Designing a minibinder against a manganese transport regulator

The target is a manganese transport regulator from a Dehalococcoidia bacterium.

Target sequence: MVMMLGEPKPEVSVVVENYLQAIFKLKEQEERLVPTRLAEAMGVSVATAVGTLKRLTAQGMIEDATKGKEIKLTPKGKNMAESVVRRHRLAERMLVEMLGLEWHKAHREAHRLEHAISPEVEKLLLQVLGYPETNPFGRPIPGYGRSLGPMKAITESKEGEEVQLKQVPEEDMTLLAFLDSNNIKPGVQATIKEMASFKGTVTLSVAGEDVVLGTEVAQKIMVGPCKGD

Starting binder sequence: MSRRFRRLKRKIKILAEIFSVADPKNRKEAFEILFEIFQDQGYDPDDLLAAFNSIDADEVDDTEVYYDFQDVLDDLLERERR

The two are predicted to dock like this:
Amino acid sequence: MVMMLGEPKPEVSVVVENYLQAIFKLKEQEERLVPTRLAEAMGVSVATAVGTLKRLTAQGMIEDATKGKEIKLTPKGKNMAESVVRRHRLAERMLVEMLGLEWHKAHREAHRLEHAISPEVEKLLLQVLGYPETNPFGRPIPGYGRSLGPMKAITESKEGEEVQLKQVPEEDMTLLAFLDSNNIKPGVQATIKEMASFKGTVTLSVAGEDVVLGTEVAQKIMVGPCKGD
Amino acid sequence: MSRRFRRLKRKIKILAEIFSVADPKNRKEAFEILFEIFQDQGYDPDDLLAAFNSIDADEVDDTEVYYDFQDVLDDLLERERR
């Protein structure tokens, strides 16, 4: 008999991991998170979401979330959510940097892969990737992304301001393909060339080329100070 | 041998090394997903098989990794024939 009799079982199901990840990501947006919003994000009925939330409460992952009450992770739930998010964001880096996956596809494919990344694979990925602080979209990798610095939405910038791109939305594949084709990615420097409120647009200058963004897109893209200011 | 094939060979070798530390269930699940991603990038199963068979056995020292890779690839090839 091989030494498989004591092999550790998964501590949480994939469904629980998906809910914890969704809760963590929604709260990163500084939203007050209620069950109806979570159900919408998960693409499930409110009844299904409430049922899973009761299970999460019973497992000690969230504080008791009465109808309409804000969902809050316990320390245990936060630690588990951070573990899933860390595996997800490392998978995004691996897919893009090591396997050449198109940048705009990384989020979806990493979501499929994250549950197959063991703690041992995670440690090796961290080492091979050079202990990255962020994913390809500028989001912090839990436990490693400490110093993101100040940032604001493009729409909070001034005309003529030079900025560095910090974060982009990660889930809109069409938007990301557009951003990629225009070199609008975390780490890139740009100038706010025009803020045309009456048109609902912002114009960026990136490497001498003008790119026009709608205001609703621009408000989702985070920027910060350029180095050497 | 093409540039594209050499890139695939490197990718497969890297994946074999990274996932050699995983338990068999997680490793096979990861390989299933990753091979589907390669197919979406335009590598057909014959390319994957050729790249895997071109890897020097001395470069991947874990017999279980070879078997798991082969099992997932065989399953993929069977699905393609349907």
């Amino acid at each position: 008999m091989v030494m498989m009799l004591g092999e550790p079982k998964p501590e949480v199901s994939v469904v629980v991991e998906n809910y914890l990840q969704a809760i963590f990501k929604l709260k990163e947006q500084e939203e007050r998170l209620v069950p109806t919003r979570l159900a919408e994000a998960m693409g499930v009925s409110v009844a299904t979401a409430v049922g899973t939330l009761k299970r999460l409460t019973a497992q000690g992952m969230i504080e008791d979330a009465t109808k309409g009450k804000e969902i809050k992770l316990t320390p245990k739930g936060k630690n588990m959510a951070e573990s899933v998010v860390r595996r997800h964001r490392l998978a995004e880096r691996m897919l893009v940097e090591m396997l050449g996956l198109e940048w705009h596809k990384a989020h979806r494919e990493a979501h499929r892969l994250e549950h197959a990344i063991s703690p041992e694979v995670e440690k090796l990925l961290l080492q091979v990737l050079g202990y990255p602080e962020t994913n390809p979209f500028g989001r912090p990798i839990p436990g490693y992304g400490r110093s993101l610095g100040p940032m604001k939405a493009i729409t909070e910038s001034k005309e003529g301001e030079e900025v560095q791109l910090k974060q982009v939305p990660e889930e809109d594949m069409t938007l990301l393909a557009f951003l990629d084709s225009n070199n609008i990615k975390p780490g890139v420097q740009a100038t706010i060339k025009e803020m045309a409120s009456f048109k609902g647009t912002v114009t960026l200058s990136v490497a001498g080329e003008d790119v026009v963004l709608g205001t609703e897109v621009a408000q989702k893209i985070m920027v910060g100070p350029c180095k050497g200011d | 041998m093409s540039r594209r094939f050499r890139r695939l060979k490197r990718k497969i070798k890297i994946l074999a090394e990274i996932f050699s530390v995983a338990d068999p269930k997680n490793r096979k699940e990861a390989f299933e997903i990753l091979f589907e991603i390669f197919q979406d990038q335009g590598y057909d199963p014959d390319d994957l098989l050729a790249a895997f068979n071109s890897i020097d056995a001395d470069e991947v020292d874990d017999t279980e990794v070879y078997y798991d890779f082969q099992d997932v690839l065989d399953d993929l090839l069977e699905r393609e024939r349907r």

All structures and binding changes described here are computed rather than measured, and reflect how a structure prediction model judges each variant's interface.

The first round combines K11L and N26M in the binder. K11, in helix 1, lies against target L99 and hydrogen bonds to its backbone, while N26, in helix 2, touches target A116. The pair is predicted to weaken binding greatly, and the starting design remains the baseline. The variant has no reliable modelled position on the target. Leucine cannot supply the lysine side chain's hydrogen bond, which may matter, but either substitution could be responsible.

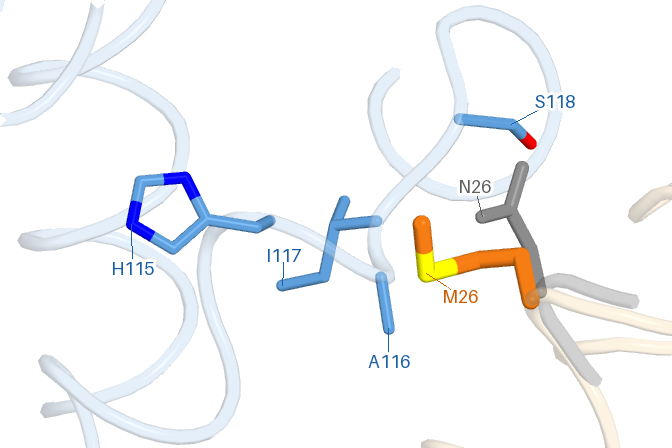
N26M, laid onto the baseline pose, near target H115, A116, I117 and S118, with the old side chain gray, the new one orange and target residues blue. The close-ups each come from a single predicted structure, whose polar contacts are dashed; only those that persist from model to model count as bonds in the text.

Round 2 tests E29M, replacing a helix 2 glutamate that rests against target A116. The variant is predicted to bind worse and is dropped. Methionine touches the same alanine and finds no additional partner, so the contacts do not explain the decline.

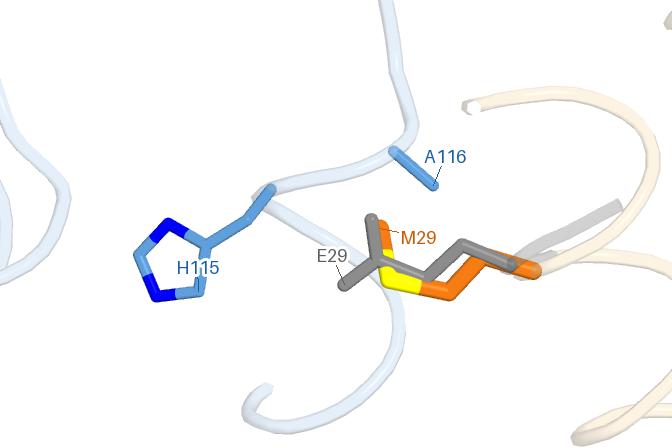
E29M beside target H115 and A116.

In round 3, E29P is paired with I33M. Binder E29 meets target A116, and I33, a turn farther along the helix, lies against target R112 and L113. Predicted binding diminishes sharply, so neither is kept. The model cannot place this variant with confidence. Proline lacks a backbone amide hydrogen and may disturb the helix, although the flexible methionine could also fit less well than isoleucine.

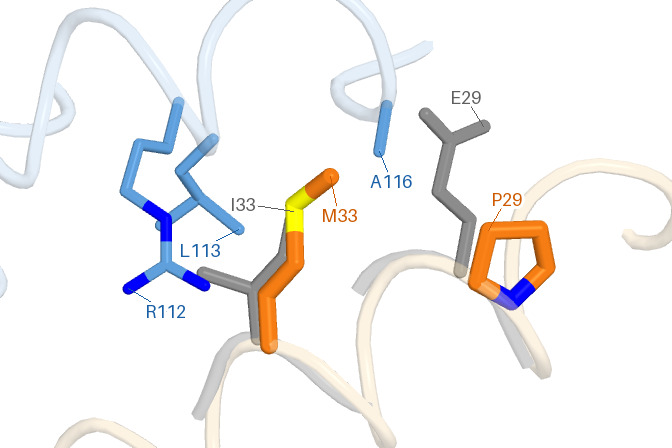
I33M and E29P, laid onto the baseline pose, with target R112, L113 and A116.

Round 4 makes I33L and E36F. Both binder residues address target R112: I33 touches it along with neighboring L113, and E36 forms a salt bridge with it. This variant is predicted to bind far worse, and the baseline stands. Its placement is uncertain. Phenylalanine cannot balance the arginine's positive charge, a plausible cost, though the change of shape at position 33 is not tested separately.

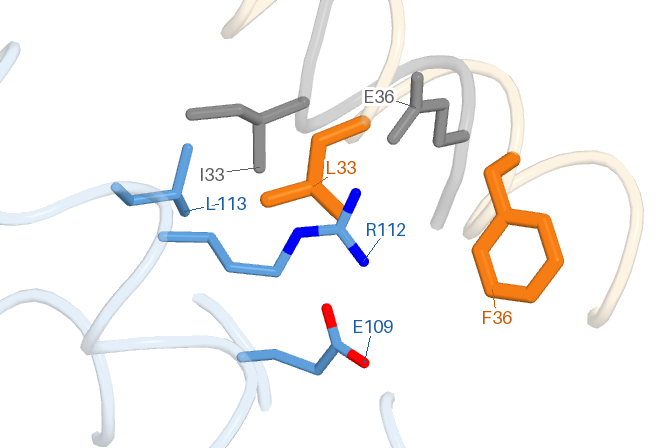
I33L and E36F near target E109, R112 and L113.

Round 5 introduces K11S and I18A in helix 1. Binder K11 hydrogen bonds to the backbone of target L99, and I18 sits against target M98 and L125. Together the substitutions are predicted to weaken binding severely and are discarded. No dependable complex emerges. Both side chains become much shorter, so serine may fall short of the backbone while alanine may leave a hydrophobic patch uncovered.

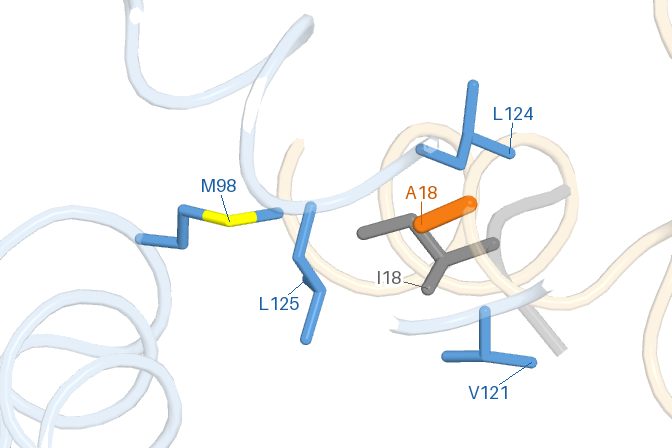
I18A with target M98, V121, L124 and L125.

In round 6, the substitutions are L15F and A30Y. Binder L15 contacts target L99 from helix 1, whereas A30 only grazes target L113 and A116 from helix 2. The prediction is for much worse binding, leaving the baseline unchanged. The model finds no convincing arrangement of the two proteins. Either aromatic ring might crowd the interface, since a small residue with little contact does not necessarily have free space beside it.

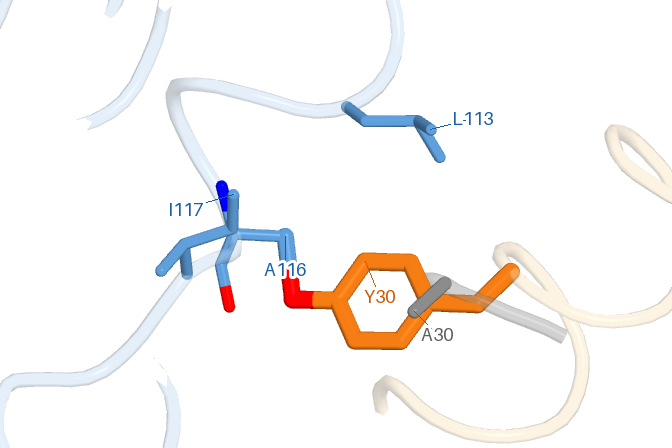
A30Y near target L113, A116 and I117.

Round 7 tests Q41M, at a helix 2 glutamine that hydrogen bonds to the backbone of target L99. The substitution is predicted to boost binding, and this variant becomes the baseline. M41 gives up the hydrogen bond and settles against target G100 and L101. Elsewhere, binder I37 gains contact with target L95 and D40 forms a salt bridge with target R112, while N26 no longer nestles against target A116. A long, flexible, nonpolar side chain probably suits this leucine-bearing loop, and may help helix 2 seat more favorably.

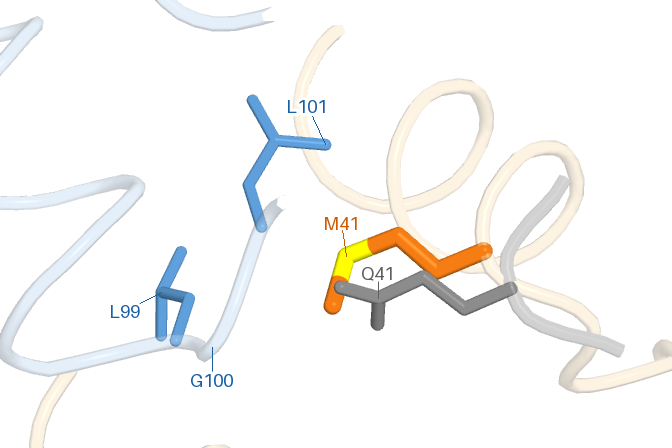
Q41M beside target L99, G100 and L101.

Round 8 combines L15E and I33M. Binder L15 rests against target L99, and I33 against target R112 and L113. The pair is predicted to diminish binding greatly and is not carried forward. The modelled complex is too uncertain to show new contacts. Placing a charged glutamate against leucine is likely to be costly, because it sheds water without gaining a polar partner. I33M again comes with a second substitution, so its own effect remains unknown.

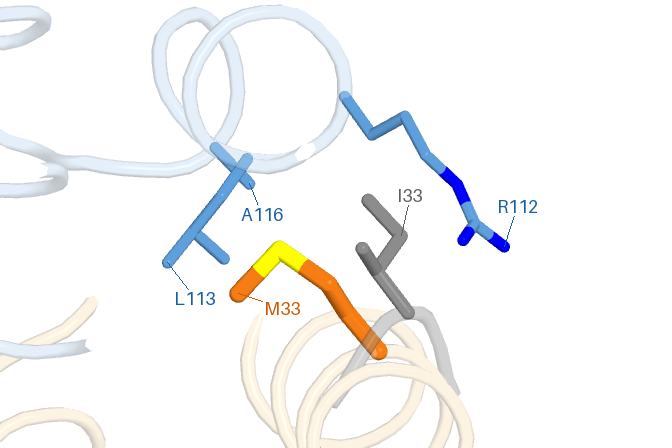
I33M, laid onto the baseline pose, with target R112, L113 and A116.

Round 9 makes N26K and I37N. In the current baseline, binder N26 hydrogen bonds to the backbone of target A116, and I37 lies against target L95 and E109. The variant is predicted to bind much worse and is set aside. It has no trustworthy docked position. Lysine may not reproduce the hydrogen bond, and asparagine puts a polar amide against a target leucine; this round cannot separate the two effects.

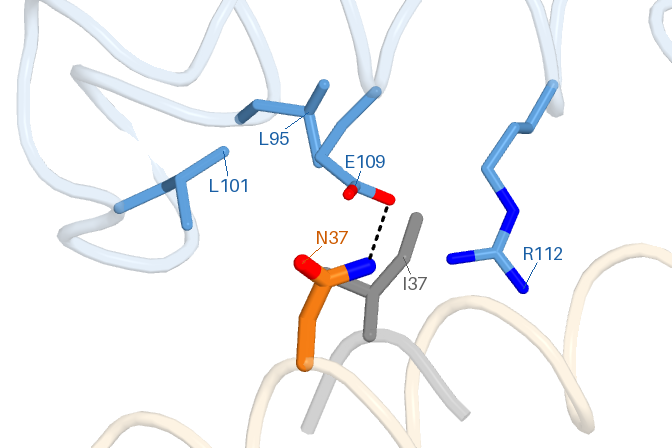
I37N among target L95, L101, E109 and R112.

Round 10 pairs N26S with L76F. Binder N26 has its hydrogen bond to the backbone of target A116, while L76, in helix 4, makes no consistent contact with the target. The combination is predicted to strengthen binding, and both substitutions join the baseline. S26 only brushes A116, and F76 still has no lasting target contact. The contacts do not explain the gain or show which substitution supplies it, but the N26 hydrogen bond appears dispensable.

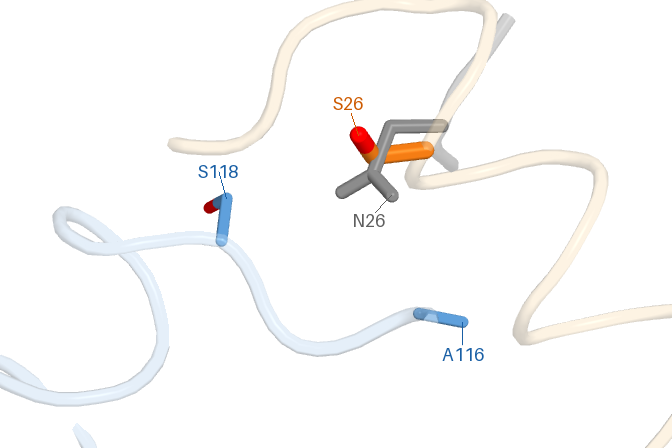
N26S near target A116 and S118.

In round 11, F19L replaces a helix 1 phenylalanine that contacts target V121. This single substitution is predicted to weaken binding greatly, so F19 stays. Leucine still touches V121, and the loss is not evident from the contact partners alone. The larger, flat ring probably fills the space more completely or helps support the binder's own fold.

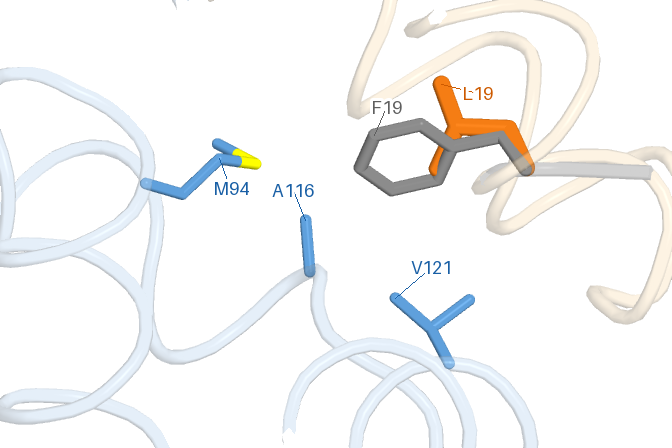
F19L with target M94, A116 and V121.

Round 12 tests I37N alone, at the binder isoleucine lying against target L95 and E109. Far worse binding is predicted, and the baseline keeps I37. As in round 9, the model cannot settle on a placement. This time the loss belongs to one substitution, suggesting that position 37 needs a nonpolar side chain to cover L95, even with a charged target residue close by.

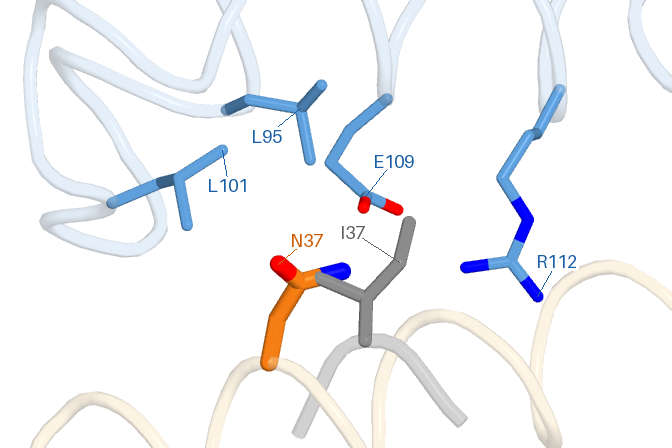
I37N with target L95, L101, E109 and R112.

Round 13 combines A22Y and A30V. Binder A22, in the loop after helix 1, lightly touches target S118 and V121, and A30 makes similarly slight contact with target L113 and A116. The pair is predicted to diminish binding sharply and is dropped. No credible docking is obtained. Both substitutions add bulk where room may be limited, and valine is also less favorable than alanine in a helix.

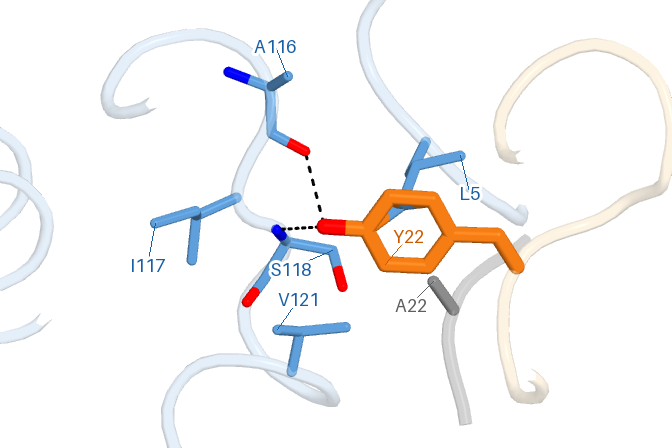
A22Y near target L5, A116, I117, S118 and V121.

Round 14 makes E32Q, at a helix 2 position with no persistent target contact. Predicted binding is essentially unchanged, and the baseline retains E32. Glutamine also stays clear of the target, which probably explains why removing this charge matters so little.

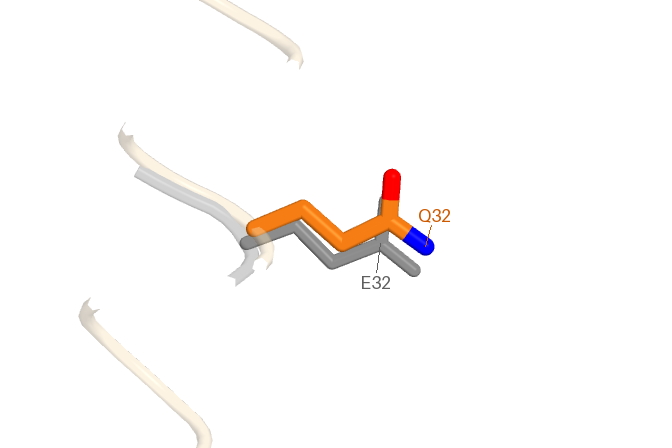
E32Q, with no target residue close enough to be drawn.

In round 15, L15V accompanies A22G. Binder L15 contacts target L99, and A22 grazes target S118 and V121. The variant is predicted to bind better and becomes the baseline. V15 keeps the contact with L99, while G22 lightly touches target S118 and E120. Binder I14 now lies against both target M98 and L99, and F19 gains target M94. Trimming these side chains may let helix 1 settle more closely onto the hydrophobic surface. That would fit the losses with larger residues at both positions, although neither substitution can be credited alone.

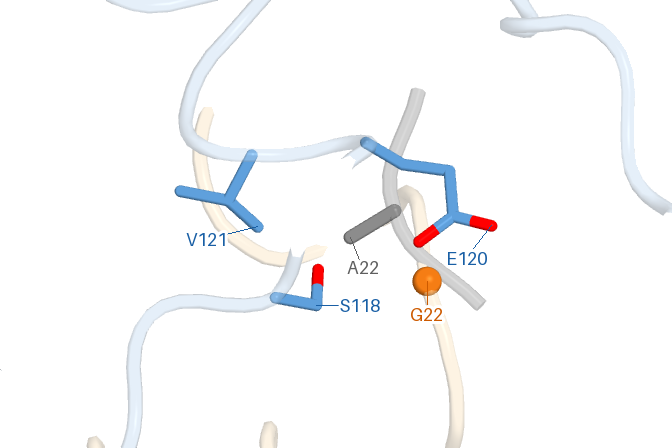
A22G beside target S118, E120 and V121.

Round 16 introduces G22Y and D40V. Binder G22 skims target S118 and E120, while D40 forms a salt bridge with target R112 but also sits near the like-charged target E109. The pair is predicted to weaken binding greatly and is discarded. Y22 hydrogen bonds to the backbone of target A116 and S118 and lies against S118 and V121. V40 touches target K105 and E109, with a backbone hydrogen bond to K105. The binder shifts, bringing its M41 against target L99 but taking its V21 off target V121 and L124. The new contacts apparently cannot repay the loss of this hydrophobic packing and the salt bridge.

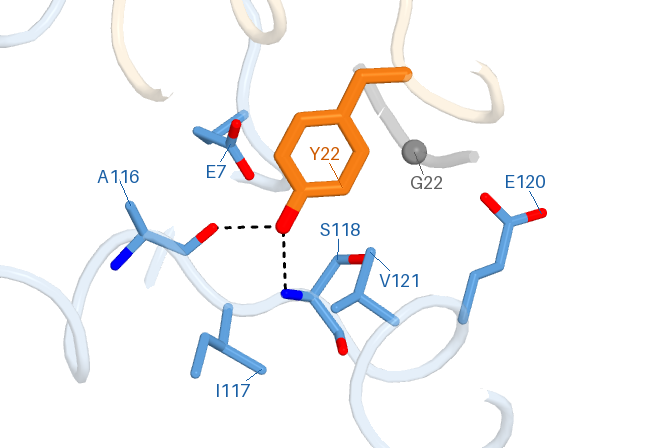
G22Y with target E7, A116, I117, S118, E120 and V121.

Round 17 makes I14V and M41V. Binder I14 rests against target M98 and L99, and M41 against target G100 and L101. These substitutions are predicted to diminish binding, so the baseline is kept. V14 only just reaches M98, and V41 retains L101 but loses G100. Both positions remain nonpolar, which suggests that shorter reach, at one or both, is the problem.

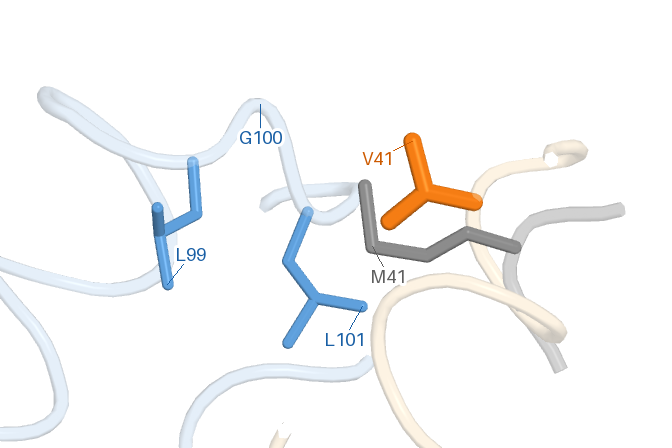
M41V beside target L99, G100 and L101.

Round 18 tests F38Y, at a helix 2 phenylalanine that now makes only glancing contact with target L99. The variant is predicted to bind worse and is not adopted. Tyrosine makes the same slight contact, so the interface offers no clear explanation. Its hydroxyl may be poorly accommodated in nonpolar surroundings.

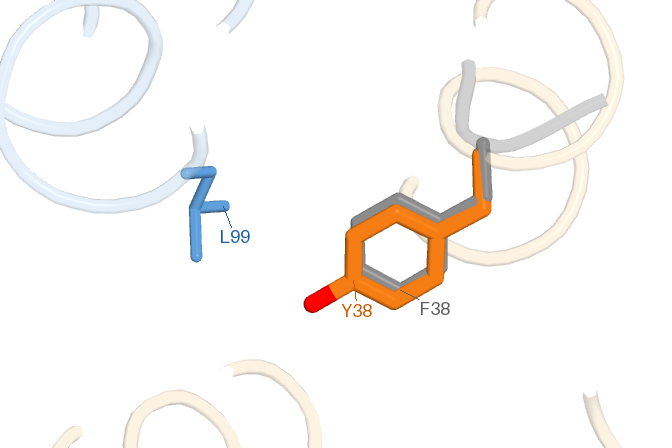
F38Y near target L99.

The best design overall is the baseline from round 15, carrying L15V, A22G, N26S, Q41M and L76F. It is predicted to bind far better than the starting design, and its interface is modelled with confidence.

Final binder sequence: MSRRFRRLKRKIKIVAEIFSVGDPKSRKEAFEILFEIFQDMGYDPDDLLAAFNSIDADEVDDTEVYYDFQDVLDDFLERERR

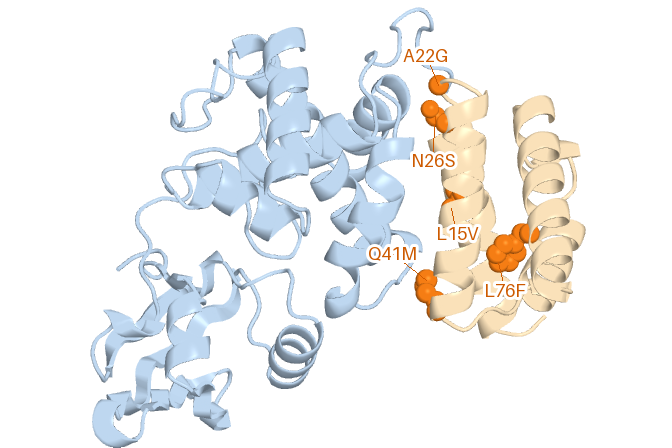
The final complex, with the target pale blue, the binder pale orange and the side chains that differ from the start shown as orange spheres.

For this target, the predictions favor a closely fitted hydrophobic face with a few polar anchors. Binder I14, V15, I18, F19 and V21 cover target M94, M98, L99, V121, L124 and L125. From helix 2, binder I33, L34 and I37 meet target L113 and L95, and M41 reaches the target loop at G100 and L101. The clearest single-substitution evidence favors phenylalanine over leucine at binder position 19, isoleucine over asparagine at 37, and methionine over glutamine at 41. The best design also keeps binder K11 hydrogen bonded to the backbone of target L99, and E36 and D40 paired with target R112, though these anchors are changed only in pairs with other substitutions.

The predictions also lean toward a compact nonpolar residue at binder position 15 and small residues at 22, 26 and 30, again on the evidence of paired substitutions. They favor keeping E29 and F38, and argue against added bulk at 22 or 30, polar groups against the target's leucines, and shortened side chains at 14, 18 or 41.